Student: The target is a NUDIX hydrolase from Deinococci: MAERDTPTPAPDAAGPVATDEVAGAGGVVFRPSGEVLLLGHREGSWVFPKGHVDPGESPLEAALREVAEEAGVRAHCPDETQRDETRYVNARGQARRITWFLLLTDDRAPALREALFPRGGFFTPEAAGAKLSFPEDRALLGRMLRRFEALRREAR

The starting design is an 89-residue minibinder: MPEFIDIVLPSGEVYRILVSALDSDDDYSGRPAPQVSRPDGFDSEAYLREQAERLGLSPAQVERAKVVLDGLNRYFAARDAERRAARAQ

A model of the two together, with the target as the first chain:
């Protein structure tokens, strides 16, 4: 792996404790058209759906559950090896490690269920790139779009 | 328009945090931003206080931003220790 493939790291656990990352998982969800799912956070940022990995849950199970819970979208993962990772420190000072899956859906629109996300939709990659609030998320979009296009070519 | 505060580490790494997230416990609020140059002896906490004054942050918001800075320092220290351990094996 090239050094530049690793997401910019977020800080880890304090003191002599080396790693105390809170595991999360999320999805970059595409429709057949190539449009991608974004959620609009009530505080104004635009993000991909993600959340904690529950005890006994695989990262993929968590990603699918969080997409369903936050966006009301039923998705599936065509290739579990097409995953990515980002790391960051949240506003509580906790290190987070998010595993991201490329997901597919036939749903035409989200069904928003949570007050935290009053807005959402499927957007072209160009529009999604303009909406995403964080550079790391825009970079993730680019990598996942390339993987999506490769999968579509192979399915022919 | 969302406002951001930048937390700059001695290493020059930057984390950009939504100011509104300093008042909440949600998980969506901070991300890496492009690194910056800084002088020798750079004081991350002093720089954070300068930004807090410019942004008009409350004392509670400043305390939360310091928690994030401390978390970032711990994170990078742990990552460095992991890299050293991996090379020693």
């Amino acid at each position: 792996m090239a050094e530049r493939d690793t997401p910019t790291p977020a800080p880890d656990a304090a003191g002599p404790v080396a790693t105390d990352e809170v595991a999360g998982a999320g999805g970059v969800v595409f429709r057949p058209s190539g449009e991608v799912l974004l959620l609009g956070h009530r505080e104004g940022s635009w993000v991909f759906p993600k959340g904690h990995v529950d005890p006994g849950e695989s990262p993929l199970e968590a990603a699918l559950r969080e997409v369903a819970e936050e966006a009301g979208v039923r998705a599936h993962c065509p290739d579990e090896t097409q995953r990515d990772e980002t790391r960051y420190v949240n506003a509580r000072g906790q290190a987070r490690r998010i595993t991201w899956f490329l997901l597919l859906t036939d749903d035409r629109a989200p069904a928003l269920r949570e007050a935290l996300f009053p807005r959402g939709g499927f957007f072209t990659p160009e529009a999604a790139g303009a909406k995403l609030s964080f550079p790391e998320d825009r970079a993730l979009l680019g990598r996942m779009l390339r993987r999506f296009e490769a999968l579509r070519r192979e399915a022919r | 328009m969302p406002e951001f505060i930048d937390i700059v580490l001695p290493s020059g790494e930057v984390y950009r945090i939504l100011v509104s997230a300093l008042d909440s416990d949600d998980d969506y609020s901070g991300r890496p931003a492009p690194q910056v140059s800084r002088p020798d002896g750079f004081d991350s906490e002093a720089y954070l206080r300068e930004q807090a004054e410019r942004l008009g942050l409350s004392p509670a918001q400043v305390e939360r931003a310091k928690v994030v800075l401390d978390g970032l320092n711990r994170y990078f220290a742990a990552r460095d220790a992991e890299r050293r351990a991996a090379r020693a094996q």

What does the site look like?

Tutor: The target offers a strand carrying Tyr88, Val89 and Asn90, followed by a loop with Ala91 and Arg92. The site also includes nonpolar Leu116, Phe117 and Phe134, basic Lys50 and Arg96, and several acidic residues. The starting binder has no reliably predicted position on it. All structures and binding effects here are computed, presumably sensible estimates rather than measurements.

Student: What happens with tryptophan in place of Gly30, in the binder's third strand?

Tutor: The modelled interface deteriorates. Neither version settles into a dependable pose, so contacts cannot explain why. The starting design remains the incumbent, the best so far and the basis for the next step.

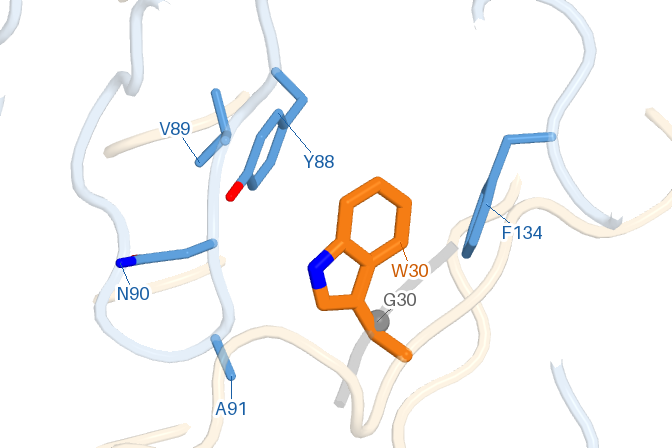
Tryptophan in place of Gly30 near target Tyr88 and Phe134, with the old binder overlaid on the new pose, the old residue gray, the new orange and the target's blue. Dashes in these pictures mark polar contacts in a single prediction; some don't hold up in repeat predictions, and the text doesn't count them.

Student: And leucine in place of Arg64, in the third helix?

Tutor: This mutation is predicted to diminish binding and is dropped. A charged side chain becomes nonpolar, but the binder's placement is still too uncertain to interpret.

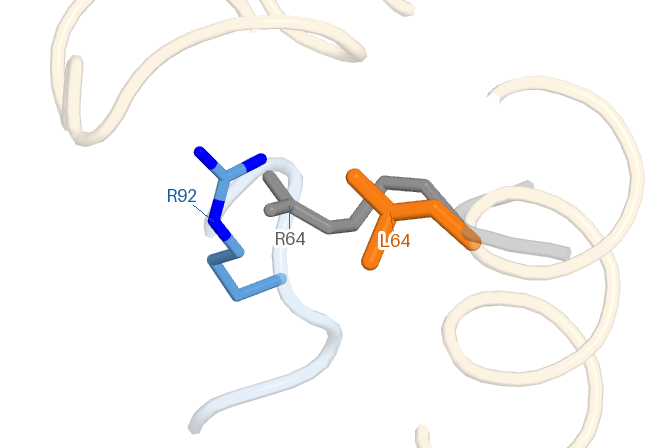
Leucine in place of Arg64 near target Arg92, with the old binder overlaid on the new pose.

Student: What about phenylalanine in place of Leu72, in that same helix?

Tutor: Predicted binding diminishes, so leucine stays. The ring adds bulk, but again there is no trustworthy pose to supply a reason.

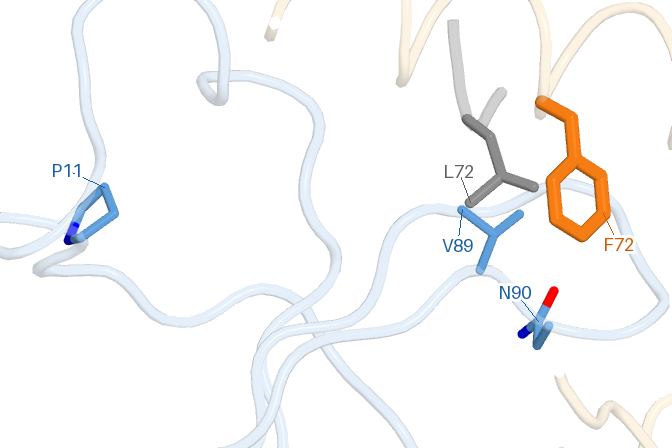
Phenylalanine in place of Leu72, with target Pro11, Val89 and Asn90.

Student: How does tyrosine in place of Ile17, in the second strand, fare?

Tutor: The modelled interface improves, and this becomes the incumbent. The binder now has a credible pose, in which Tyr17 hydrogen-bonds to the backbone of target Val89 and rests against Val89, Asn90 and Ala91. Tyrosine plausibly suits this stretch because it combines a flat packing surface with a hydroxyl, and isoleucine has neither.

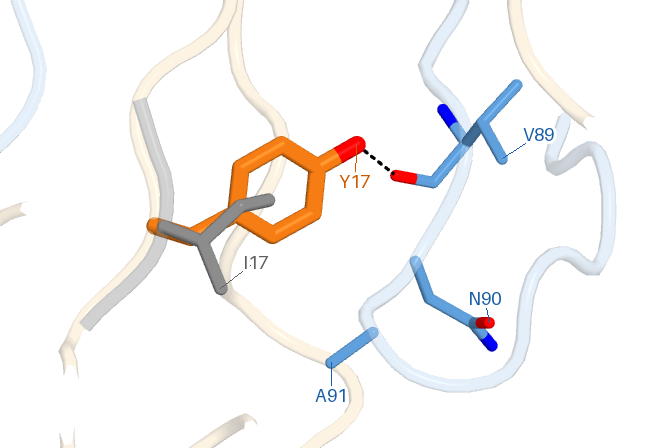
Tyrosine in place of Ile17, with target Val89, Asn90 and Ala91.

Student: What does glutamate in place of Pro32 do in the third strand?

Tutor: Predicted binding is about unchanged, and proline stays. Proline lies against target Glu136, whereas glutamate finds no lasting partner. The pose shifts: binder Asp27 gains contacts with target Tyr88 and Arg96, while binder Asp27 and Tyr28 lose contacts with target Lys50. These changes may cancel.

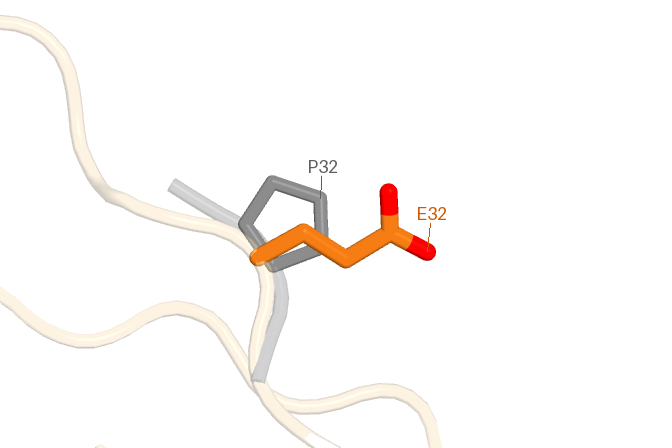
Glutamate in place of Pro32, with the old binder overlaid on the new pose and no target residue near enough to draw.

Student: And lysine in place of Tyr75, in the third helix?

Tutor: The modelled interface holds roughly level, so the incumbent stands. Tyrosine hydrogen-bonds to target Glu21 and fits against Glu21, Val89 and Ala95; lysine keeps only the Val89 contact. The binder also moves, bringing its Asp27 against target Tyr88 and Arg96, which may compensate.

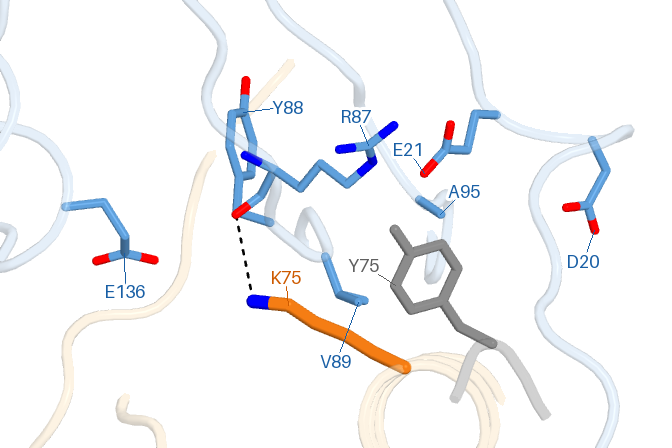
Lysine in place of Tyr75, with target residues including Glu21, Val89 and Ala95.

Student: The next step pairs two binder loop mutations, glycine in place of Ser29 and arginine in place of Gln89. What follows?

Tutor: Together they are predicted to boost binding, and both carry forward. Gly29, like the serine, only grazes target Tyr88, Val89, Asn90 and Phe134, and binder position 89 has no stable contact before or after. In the shifted pose, binder Asp27 gains contacts with target Tyr88 and Arg96, while binder Tyr28 loses packing against Lys50 and Phe117. Glycine may let the loop rearrange, but neither mutation is tested alone, and similar shifts bring no gain in the previous two steps.

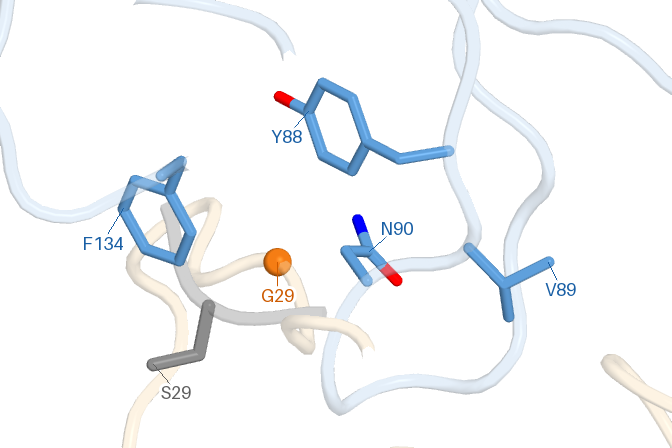
Glycine in place of Ser29, with target Tyr88, Val89, Asn90 and Phe134.

Student: What about tyrosine in place of Arg64, in the third helix?

Tutor: The modelled interface deteriorates sharply, and arginine stays. In the incumbent, Arg64 hydrogen-bonds to the backbone of target Ala91 and lies along Arg92. Tyrosine holds neither contact, and the salt bridge from binder Asp27 to target Lys50 also disappears. Since leucine loses here too, arginine's reach and hydrogen-bond donors may be what matters.

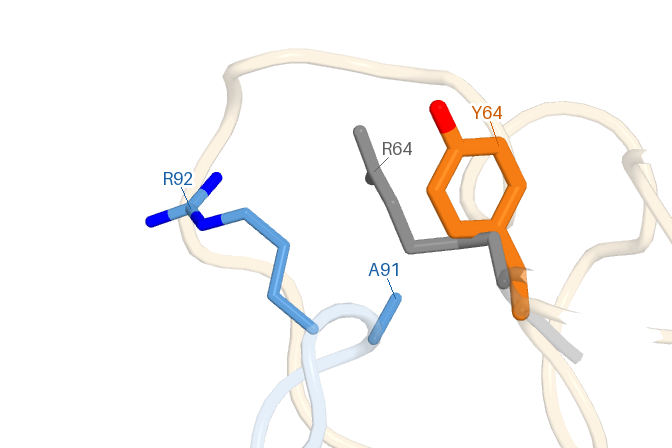
Tyrosine in place of Arg64, with target Ala91 and Arg92.

Student: And leucine in place of Asp27, in the binder's loop?

Tutor: Predicted binding diminishes greatly, so aspartate is kept. Asp27 forms salt bridges with target Lys50 and Arg96 and hydrogen bonds with Tyr88 and Asn90. With leucine, the binder can no longer be placed reliably. Leucine is similarly branched but has no charge or side-chain acceptors, so it probably cannot satisfy this cluster of positive charges and donors.

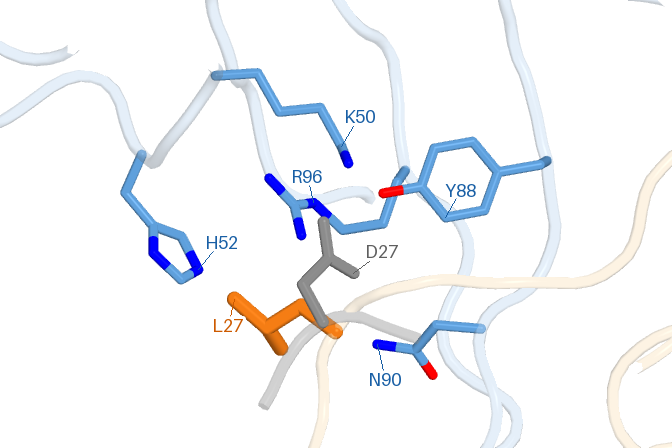
Leucine in place of Asp27, with target Lys50, His52, Tyr88, Asn90 and Arg96.

Student: What comes of isoleucine in place of Tyr17, restoring the original strand residue?

Tutor: A large deterioration of the modelled interface, so tyrosine remains. Isoleucine loses the hydrogen bond to target Val89 and the packing against Asn90 and Ala91. The pose changes too, and despite some new contacts, binder Asp27 loses interactions with target Lys50, Tyr88 and Arg96. Tyr17 may therefore help position the loop.

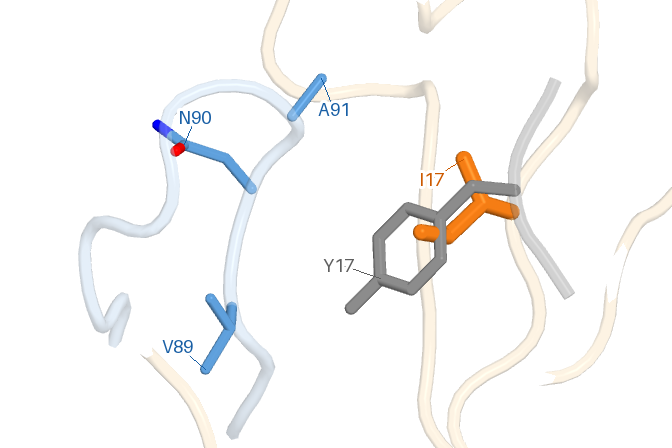
Isoleucine in place of Tyr17, with target Val89, Asn90 and Ala91.

Student: And threonine in place of Tyr17?

Tutor: That is predicted to diminish binding severely, and it is discarded. No dependable pose remains. A hydroxyl alone seems insufficient: threonine is probably too short to reach the target's Val89 backbone, and it has no ring to cover Asn90 and Ala91.

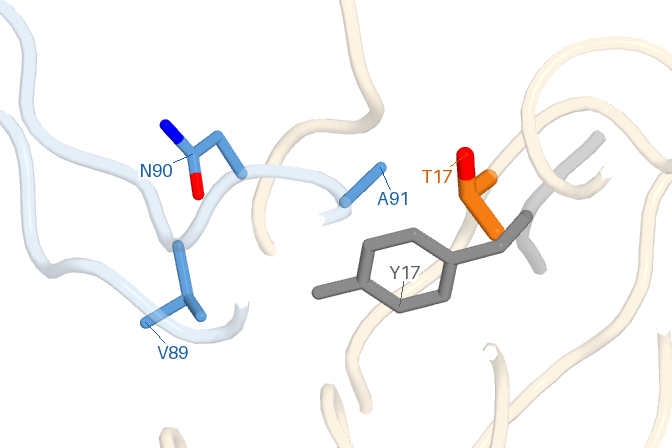
Threonine in place of Tyr17, with target Val89, Asn90 and Ala91.

Student: How about glutamine in place of Tyr15, in the same strand?

Tutor: The modelled interface improves, giving a new incumbent. Tyr15 has no persistent contact, whereas glutamine lies against target Tyr88 and hydrogen-bonds to the Val89 backbone. A slim, flexible amide may fit this strand better than a second ring. The accompanying shift could also contribute, as it brings binder Phe4 and Leu18 onto target Phe134, though hydrogen bonds to target Glu43 and Ala91 are lost.

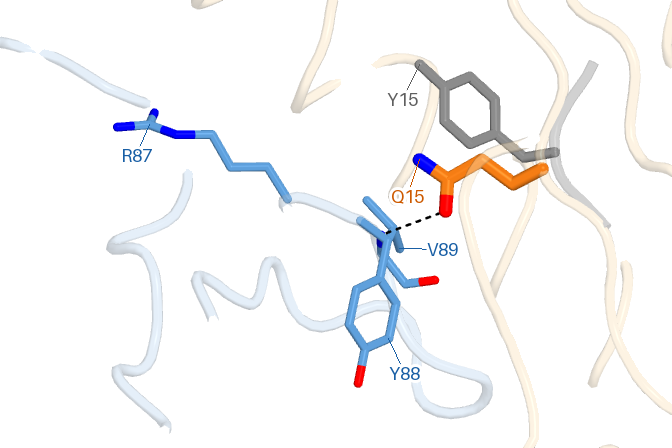
Glutamine in place of Tyr15 near target Arg87, Tyr88 and Val89, with the old binder overlaid on the new pose.

Student: What about isoleucine in place of Gly29, in the loop, with methionine in place of Arg31, in the third strand?

Tutor: The pair diminishes predicted binding, and neither is kept. Isoleucine packs against target Tyr88 and Phe134, where glycine only brushes Phe134. However, Arg31 lies against target Phe134 and forms a salt bridge with Asp137, while methionine merely skims Pro135. The pose shifts, and binder Gln15 and Phe4 lose their recently gained contacts. The missing charge, the bulkier loop or both could be responsible.

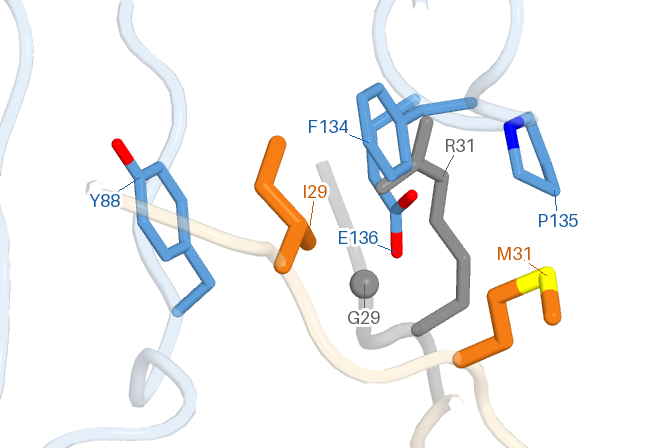
Isoleucine in place of Gly29 and methionine in place of Arg31 near target Tyr88, Phe134 and Pro135, with the old binder overlaid on the new pose.

Student: And arginine in place of Gly71, in the third helix?

Tutor: It is predicted to boost binding and joins the incumbent. Glycine hardly reaches target Val89 and Gly93; arginine packs against both and hydrogen-bonds to the Gly93 backbone. Its long side chain appears to span a gap between helix and target. Binder Glu82 also gains a salt bridge with target Arg87.

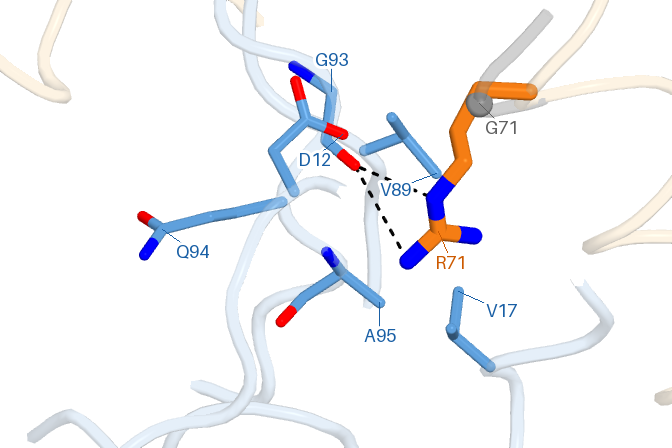
Arginine in place of Gly71, with target residues including Val89, Gly93 and Ala95.

Student: What happens with isoleucine in place of Tyr17 and glycine in place of Arg71 together?

Tutor: The modelled interface deteriorates, and the incumbent stands. The hydrogen bonds these residues make to the backbone of target Val89 and Gly93 vanish, along with most of their packing. In the shifted pose, binder Gln15 meets target Val89 and binder Arg16 forms a salt bridge with target Glu136. That may explain why the setback is smaller than for isoleucine alone earlier, although the two steps start from different incumbents.

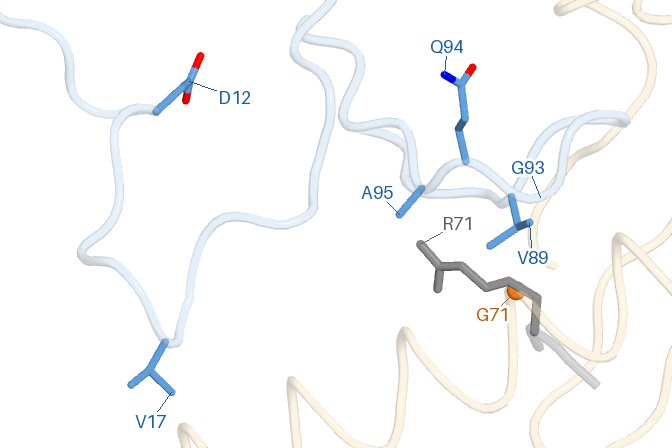
Glycine in place of Arg71, with target residues including Val89, Gly93 and Ala95.

Student: Which design is best overall?

Tutor: The one carrying Gln15, Tyr17, Gly29, Arg71 and Arg89: MPEFIDIVLPSGEVQRYLVSALDSDDDYGGRPAPQVSRPDGFDSEAYLREQAERLGLSPAQVERAKVVLDRLNRYFAARDAERRAARAR

Its modelled interface is far better than the starting design's, and its pose is predicted with confidence.

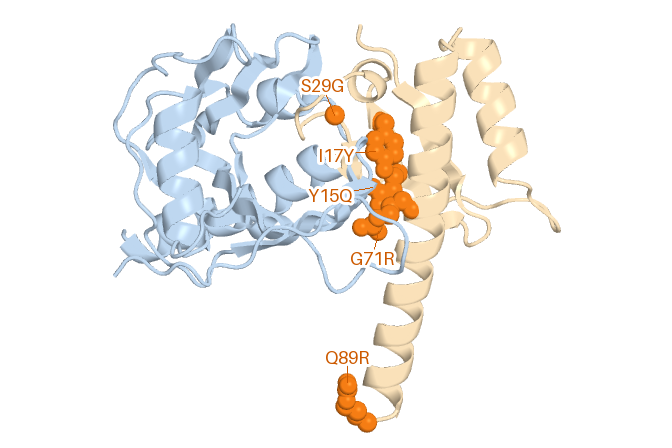
The whole final complex, with the target pale blue, the binder pale orange and side chains that differ from the start as orange spheres.

Student: So what does this target want from a binder?

Tutor: The predictions favor side chains that both pack against the target's Tyr88 to Gly93 stretch and hydrogen-bond to its backbone: glutamine at binder position 15, tyrosine at 17 and arginine at 71. They also strongly favor aspartate over leucine at 27, between target Lys50 and Arg96.

Around target Phe134, the final model places binder Phe4, Leu18 and Arg31, the last also pairing with target Asp137. Binder Tyr28 nestles among target His41, Val47, Lys50, Leu116 and Phe117. None of those binder residues is tested alone, so their importance is less certain. Binder positions 32 and 75 touch the target but each tolerates the one replacement tried.

The predictions argue against isoleucine or threonine at 17, and against combining a bulky residue at 29 with an uncharged one at 31. They favor keeping Arg64, although it is not among the final contacts. Tryptophan at 30 and phenylalanine at 72 also lose, but only in a starting design whose pose is uncertain.